# Tuning a minibinder against a bacterial Rrf2 family transcriptional regulator

Target sequence: MIRTHKKEQYALRAMLELAKKSGKGPTKISDIAAAQAIPIRFLEVILSQLKASGFVDSKRGFYGGYYLLRPPDQITVGDVLRFMQGDEDPAHRVSCMSKKECPFNCDCAFVPMWTKLNKAVFKIYDETSFQDLLNIERRRH

Starting binder, 66 residues: ESNFSKEDLEEIKEFLENEMELLRYVFKYFSSPKAIKEFYEVYRELLDWYREIEEMIEELEEEEEQ

The two are predicted to dock like this:
């Protein structure tokens, strides 16, 4: 199974770099990759997905690159993570949870536990905008 | 209720490790006391479940030795 959270982490890094450059014109993919230490092949796929989400667009040409379509204070960590995951709950990647005829409705302790934890996790993610991340980084930790 | 195999438990363990890693990544950018407290509460819950899974794996390994 391919680790899905590496892709999510790279997506958050890419979005953070684009948020830093918001209002300063497009940012080249090579600059995003260098600034955030993202392997270029992953970043190509990630930016394509982020473009499909409506968070990011691109411009061709010498001065081209990628840019945010919304201000950083209008995009949360939760928004990006939810889009990168699609409609699929990450727990579906655990074989025992996906074998049942009823998705997430097996008579076991882990389905209700994950449902509760996932809500709590996304509460934190949904309260954190990319503007919040920029403000924290400006304060250096 | 389903009995989890050792392989199922190892997958759940890896899943929890991955979720805790992502949460730690986002946490390093939190600055408010409220956000820090919420992170600690959720992370502690994930870690408690992780430890419970480890105990279940150990129990299965001990049963195999009997």
């Amino acid at each position: 199974m391919i680790r899905t959270h590496k892709k999510e982490q790279y997506a958050l890094r890419a979005m953070l770099e684009l948020a830093k450059k918001s209002g300063k014109g497009p940012t080249k993919i090579s600059d995003i990759a260098a600034a955030q230490a993202i392997p270029i092949r992953f970043l190509e796929v990630i930016l394509s997905q982020l473009k499909a989400s409506g968070f990011v667009d691109s411009k061709r040409g010498f001065y081209g690159g990628y840019y945010l379509l919304r201000p950083p204070d209008q995009i949360t960590v939760g928004d990006v993570l939810r889009f990168m995951q699609g409609d699929e709950d990450p727990a579906h990647r655990v074989s025992c949870m996906s074998k049942k005829e009823c998705p997430f409705n097996c008579d076991c302790a882990f389905v209700p536990m994950w449902t509760k934890l996932n809500k709590a996790v996304f509460k934190i993610y949904d309260e954190t905008s990319f503007q919040d991340l920029l403000n924290i980084e400006r304060r250096r930790h | 209720e389903s009995n989890f195999s050792k392989e199922d438990l190892e997958e759940i363990k890896e899943f929890l490790e991955n979720e805790m890693e992502l949460l730690r990544y986002v946490f390093k950018y939190f600055s408010s006391p409220k956000a820090i407290k919420e992170f600690y509460e959720v992370y502690r819950e994930l870690l408690d479940w992780y430890r419970e899974i480890e105990e279940m794996i150990e129990e299965l390994e001990e049963e195999e030795e009997q």

The site on this regulator is largely hydrophobic. Binder helix 1 reaches from target Cys96 and Phe110, past Trp114 and Tyr125, to Ile136. Helix 2 follows target Met113, Leu117 and Ile124. All structures and binding outcomes here are computed, not measured.

Swapped residues belong to the binder, and the residues they touch to the target. Each step is compared with the parent sequence, the best design so far.

## Step 1: Phe4Tyr, Ala35Leu, Val42Thr, Glu52Met

Loop residue Phe4 touches target Cys108 and Phe110. On helix 2, Val42 meets Ala120, Val121 and Ile124, while Ala35 and Glu52 lack lasting contacts.

With these swaps, predicted binding improves, and all are kept. Leu35 reaches target Glu127, Tyr4 retains Cys108, Thr42 only grazes its neighbours and Met52 stays free. Binder Leu23 gains a backbone hydrogen bond to Tyr125, which may help, though no swap can be singled out.

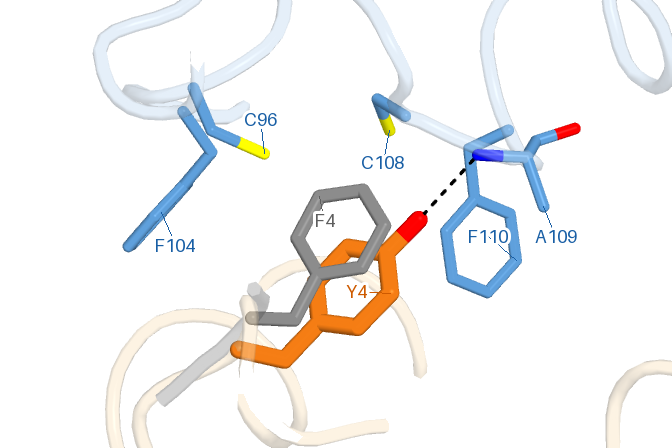
Phe4Tyr, old side chain gray and new orange, with target residues including Cys108 and Phe110 in blue. Here and below, any dashes link polar atoms that lie close in one sampled model; the text follows the consensus of the predictions, so the two can differ.

## Step 2: Ser5Val, Leu22Tyr, Trp49Leu

Ser5 is free, Leu22 on helix 1 rests against target Gln9, Leu81 and Tyr125, and Trp49 on helix 2 covers Ala109, Phe110 and Met113.

Affinity is expected to fall sharply, and no reliable bound arrangement emerges. Tyrosine may crowd position 22, or leucine may underfill position 49.

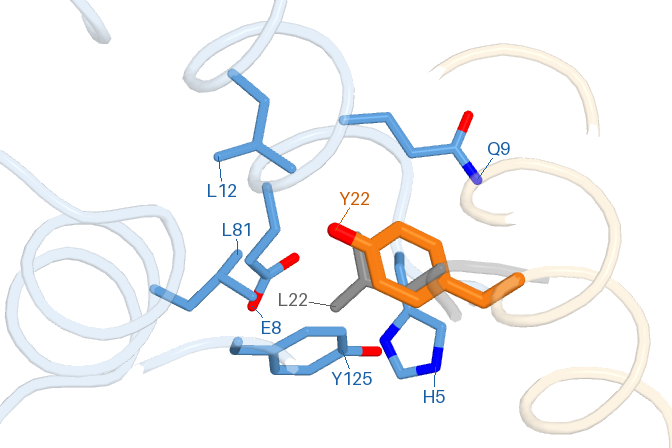
Leu22Tyr with target Gln9, Leu81 and Tyr125.

## Step 3: Lys28Gln, Trp49Phe

Lys28 makes a backbone hydrogen bond to target Arg140, and Trp49 still covers Ala109, Phe110 and Met113.

The predicted call is better, so both swaps carry forward. Gln28 keeps the bond, while Phe49 trades target Ala109 for Trp114 and Leu117. The smaller ring plausibly settles more snugly into this hydrophobic patch, but its effect is not isolated.

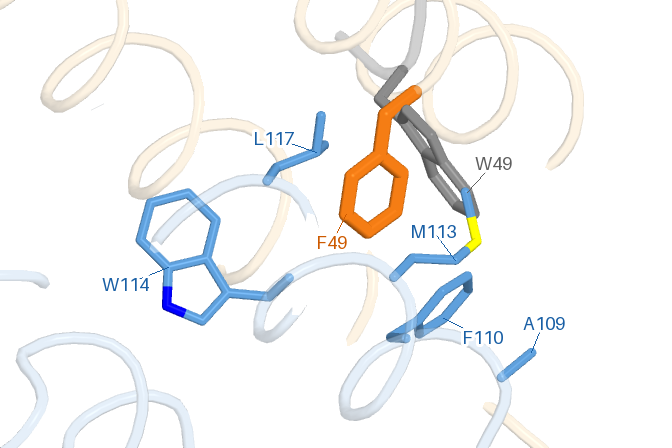
Trp49Phe with target Phe110, Met113, Trp114 and Leu117.

## Step 4: Glu19Leu, Glu38Met, Phe49Glu

Glu19 hydrogen-bonds to target His5 and touches Trp114. Glu38 pairs with Lys123 and touches Ile124, near the like-charged Glu127. Phe49 fills its patch.

Estimated affinity is far below the parent sequence's, with no dependable placement. Putting a carboxylate among hydrophobic side chains at position 49 is a likely contributor.

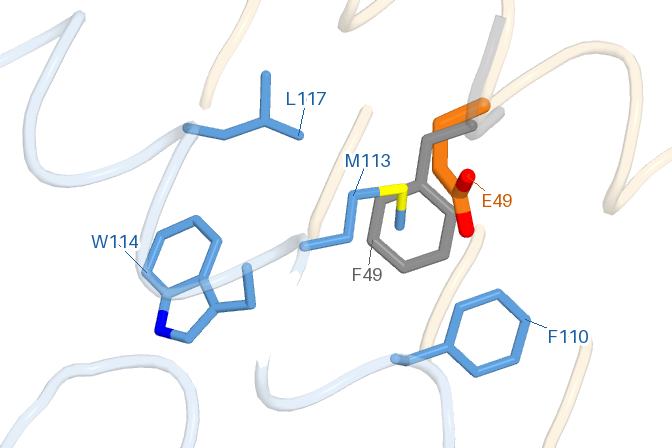
Phe49Glu with target Phe110, Met113, Trp114 and Leu117.

## Step 5: Leu23Ile, Tyr25Thr

Leu23 contacts target Ile124 and Tyr125. Tyr25 lies across Gln9, Leu12 and Arg13, hydrogen-bonding to the last.

If both were swapped, modelled binding would suffer badly. Ile23 shifts to target Val121, and Thr25 reaches only Gln9. Lost coverage may be responsible, and both newcomers are beta-branched, which helices tend to disfavor.

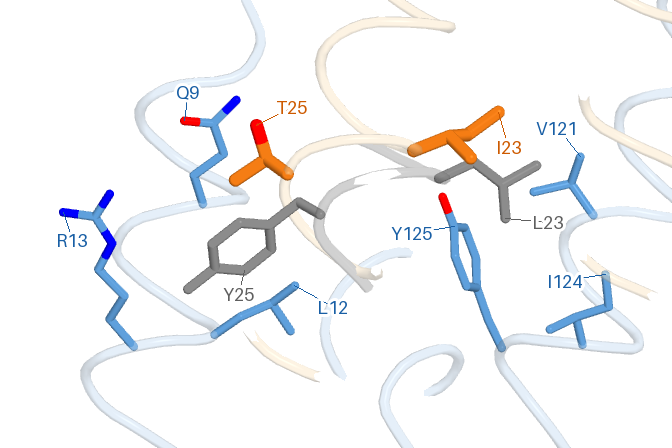
Leu23Ile and Tyr25Thr with target Gln9, Arg13, Val121 and Tyr125.

## Step 6: Tyr29Val, Glu38Val

Tyr29 spans target Leu16, Leu133 and Ile136, and Glu38 forms its salt bridge with Lys123.

With this pair, affinity is expected to decrease. Val29 seems too short to hold any contact, while Val38 keeps target Ile124 but gives up the bridge.

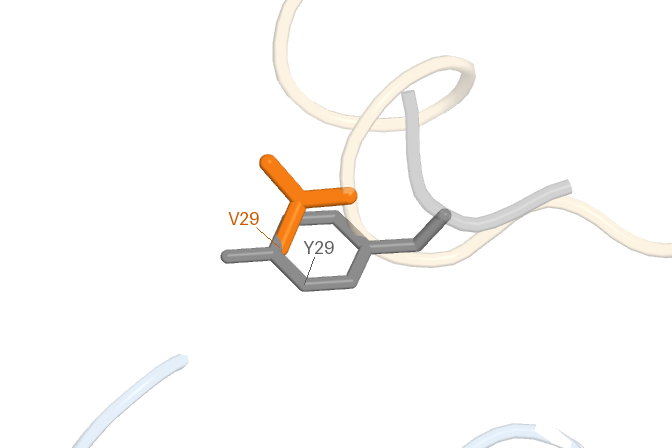
Tyr29Val, with the old binder overlaid on the new pose and no target residue near enough to draw.

## Step 7: Glu19Lys, Tyr25Phe

Glu19 and Tyr25 hydrogen-bond to target His5 and Arg13, respectively.

The computed call is no real difference, and the parent sequence stays. Lys19 forms a salt bridge with target Glu8, perhaps offsetting the lost bonds. Phe25 still covers Gln9 and Leu12, suggesting that the ring matters more than its hydroxyl.

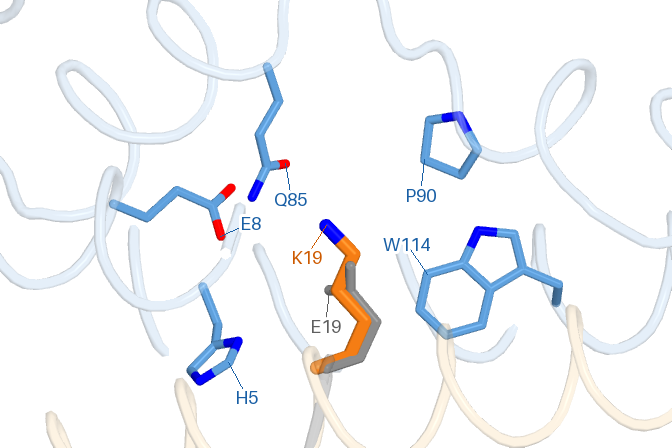
Glu19Lys with target His5, Glu8 and Trp114.

## Step 8: Leu9Met, Glu11Tyr, Ile12Tyr, Asn18Thr

On helix 1, Leu9 touches target Phe110, and Ile12 meets Cys96, Met97 and Phe110. Glu11 hydrogen-bonds to Ser95, and Asn18 to the Arg3 backbone.

This variant's estimated affinity is much lower. Met9 and Tyr12 reach target Phe104, Tyr11 moves to Val94 and Pro103, and Thr18 loses the backbone bond. Binder Phe15 leaves Pro90 and Ala91, so the added bulk may displace the helix.

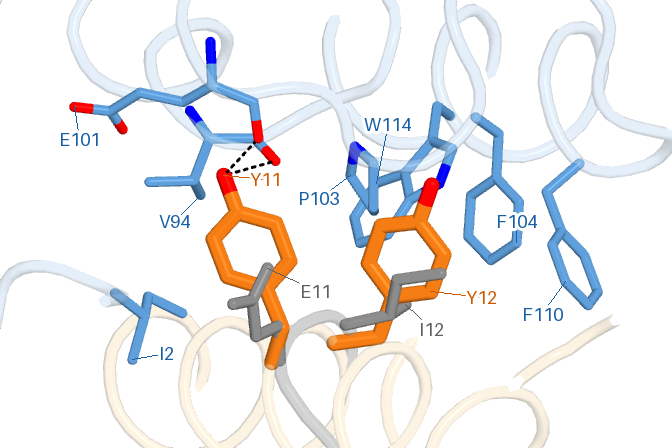
Glu11Tyr and Ile12Tyr with target Val94, Pro103, Phe104 and Trp114.

## Step 9: Ile12Val, Asn18Glu, Glu19Gln, Glu65Ala

Ile12 sits on target Cys96, Met97 and Phe110, Asn18 by Arg3 and Thr4, and Glu19 against His5 and Trp114. Glu65 is free.

Together the swaps are predicted to improve binding, giving a new parent sequence. Val12 retains target Met97 and Phe110, and Gln19 retains Trp114. New salt bridges may contribute: Glu18 pairs with target Arg93, and binder Glu21 with Lys6.

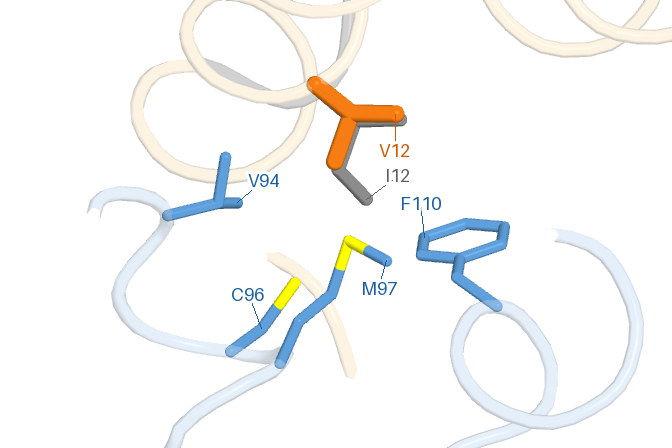
Ile12Val with target Cys96, Met97 and Phe110.

## Step 10: Phe15Ser, Leu22Phe, Tyr25Thr, Ile53Leu

Phe15 nestles among target Pro90, Ala91, Val94 and Trp114. Leu22 touches Leu81 and Tyr125, Tyr25 covers Gln9, Leu12 and Arg13, and Ile53 meets Phe110.

Expected affinity drops steeply, and the binder's placement becomes uncertain. Removing the rings at positions 15 and 25 probably strips important packing from helix 1.

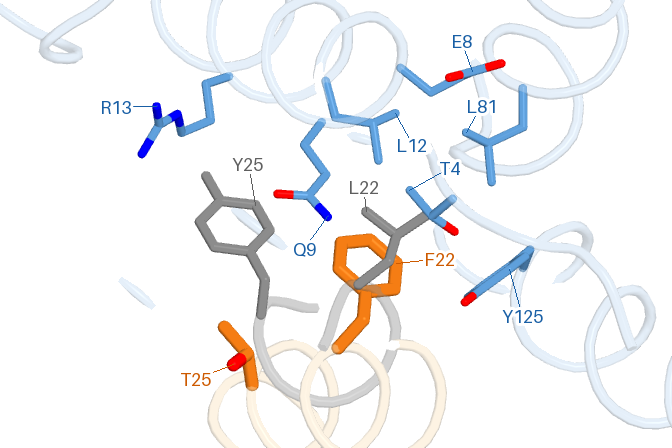
Leu22Phe and Tyr25Thr with target Gln9, Leu12, Leu81 and Tyr125.

## Step 11: Leu9Gln, Phe15Leu, Tyr25Gln

Leu9 leans on target Phe110, while Phe15 and Tyr25 sit as just described.

The predicted call is far worse, again without a trustworthy complex. Leucine may not replace a flat ring, and polar glutamines seem poor partners for target Phe110 and Leu12.

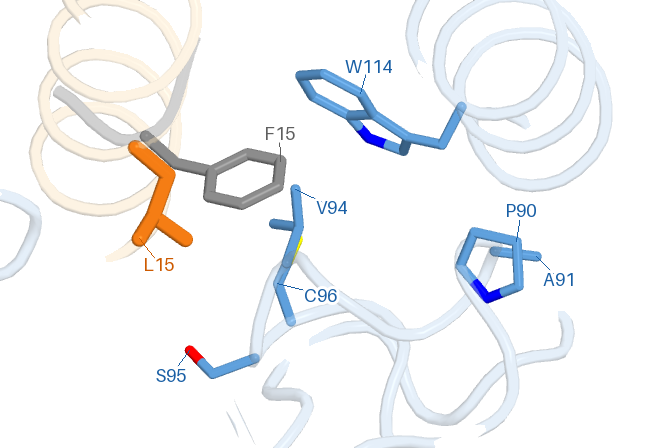
Phe15Leu with target Pro90, Ala91, Val94 and Trp114.

## Step 12: Glu1Ser, Glu18Asp, Glu38Ala, Phe49Trp

Glu1 is free, Glu18 contacts target His5 and Arg93, Glu38 touches Ile124, and Phe49 occupies the patch around Met113.

Affinity is estimated to be far below that of the parent sequence. Asp18 pairs with target Arg3 instead of Arg93, while Ala38 and Trp49 keep their packing partners. Binder Lys34 loses Glu127, and Met52 loses Phe110. The larger ring may nudge helix 2, but the contacts hardly explain so large a drop.

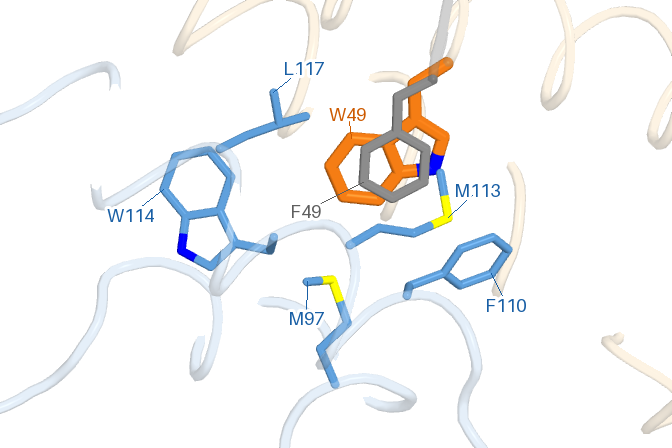
Phe49Trp with target Phe110, Met113, Trp114 and Leu117.

## Step 13: Gln19Met, Leu22Phe, Gln28Tyr, Leu46Phe

Gln19 touches target Trp114, Leu22 reaches Leu81 and Tyr125, Gln28 skims Ile136 and Arg140, and Leu46 meets Leu117.

If these swaps were made, predicted binding would be severely compromised. Phe46 adds target Val121 and Tyr28 stays marginal, but Met19 loses Trp114 and Phe22 loses Tyr125. Position 22 may be too tight for a ring, consistent with steps 2 and 10.

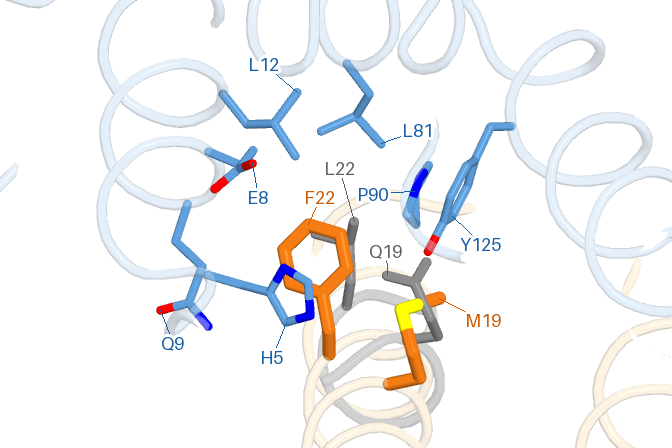
Leu22Phe and Gln19Met with target His5, Leu81 and Tyr125.

## Step 14: Glu21Asp, Phe30Leu, Glu38Ala

Glu21 bonds with target His5 and Lys6, loop residue Phe30 touches Ile124 and Thr128, and Glu38 lies near Glu127.

Affinity is expected to increase, and this becomes the parent sequence. Asp21 merely brushes target Gln9, while Leu30 and Ala38 both rest on Ile124. Contacts shrink, so they do not explain the gain, though relief of repulsion from target Glu127 might.

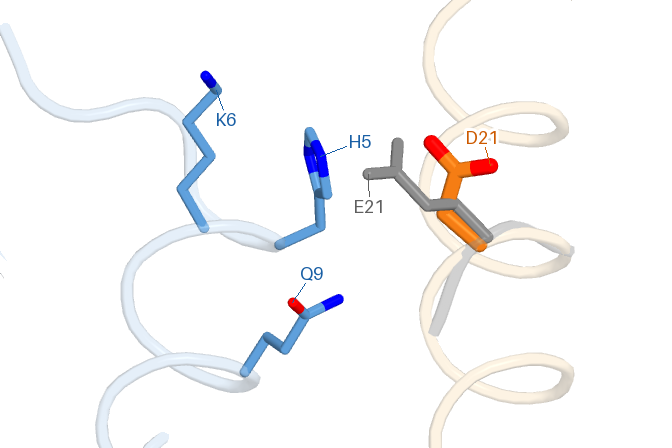
Glu21Asp with target His5, Lys6 and Gln9.

## Step 15: Glu18Asp, Val26Asn, Thr42Val, Glu45Ile

Glu18 touches target His5, Val26 sits on Tyr125, Thr42 on Ala120 and Val121, and Glu45 on Leu117.

The computed call is far worse, with no convincing binding mode. Polar asparagine at a hydrophobic contact is one suspect. Another is Asp18, which also appears in step 12.

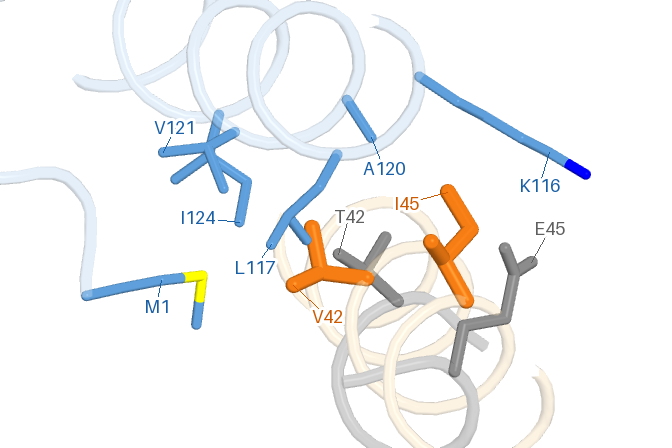
Thr42Val and Glu45Ile with target Leu117, Ala120 and Val121.

## Step 16: Glu1Ser, Arg24Glu

Neither the terminal Glu1 nor Arg24 on helix 1 consistently touches the target.

Estimated affinity is close to that of the parent sequence, which is retained. Both replacements also stay off the interface, probably explaining the lack of effect.

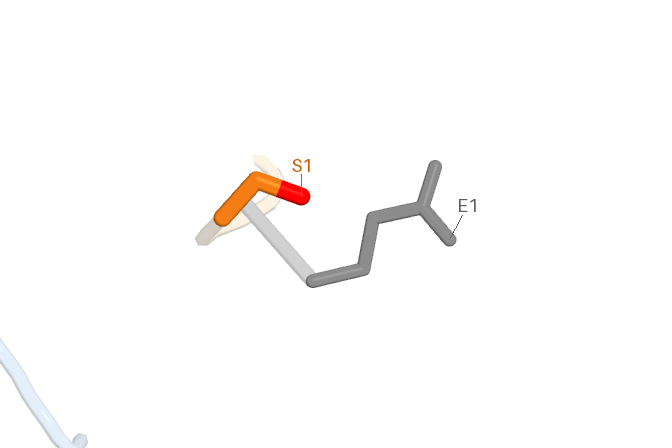
Glu1Ser, with no target residue close enough to show.

## What this target wants

The best design comes from step 14, includes the swaps from steps 1, 3 and 9, and is predicted to bind far better than the start.

Final sequence: ESNYSKEDLEEVKEFLEEQMDLLRYVFQYLSSPKLIKAFYETYRELLDFYRMIEEMIEELEEEEAQ

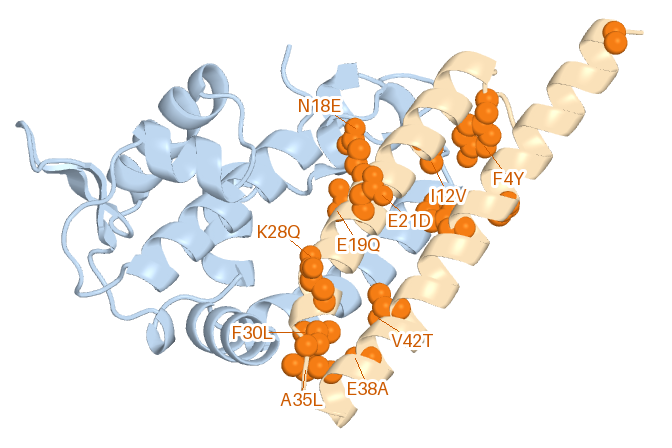
The final complex, target pale blue and binder pale orange, with side chains changed from the start as orange spheres.

Because swaps always come in groups, preferences at single positions are inferences. On binder helix 1, the predictions favor aromatic rings at 15 (against target Pro90 and Trp114), 25 (Gln9 and Leu12) and 29 (Leu16, Leu133 and Ile136). Between them, aliphatic Leu22, Leu23 and Val26 gather around target Tyr125.

On helix 2, they favor phenylalanine at 49 against target Phe110, Met113, Trp114 and Leu117. A small neutral residue at 38 appears to suit the surroundings of target Glu127, and binder position 19 seems to accept several long polar side chains.

The predictions argue against rings at 22, added bulk at 11 and 12, removing the rings at 15, 25 or 29, and polar or charged side chains at 26 or 49.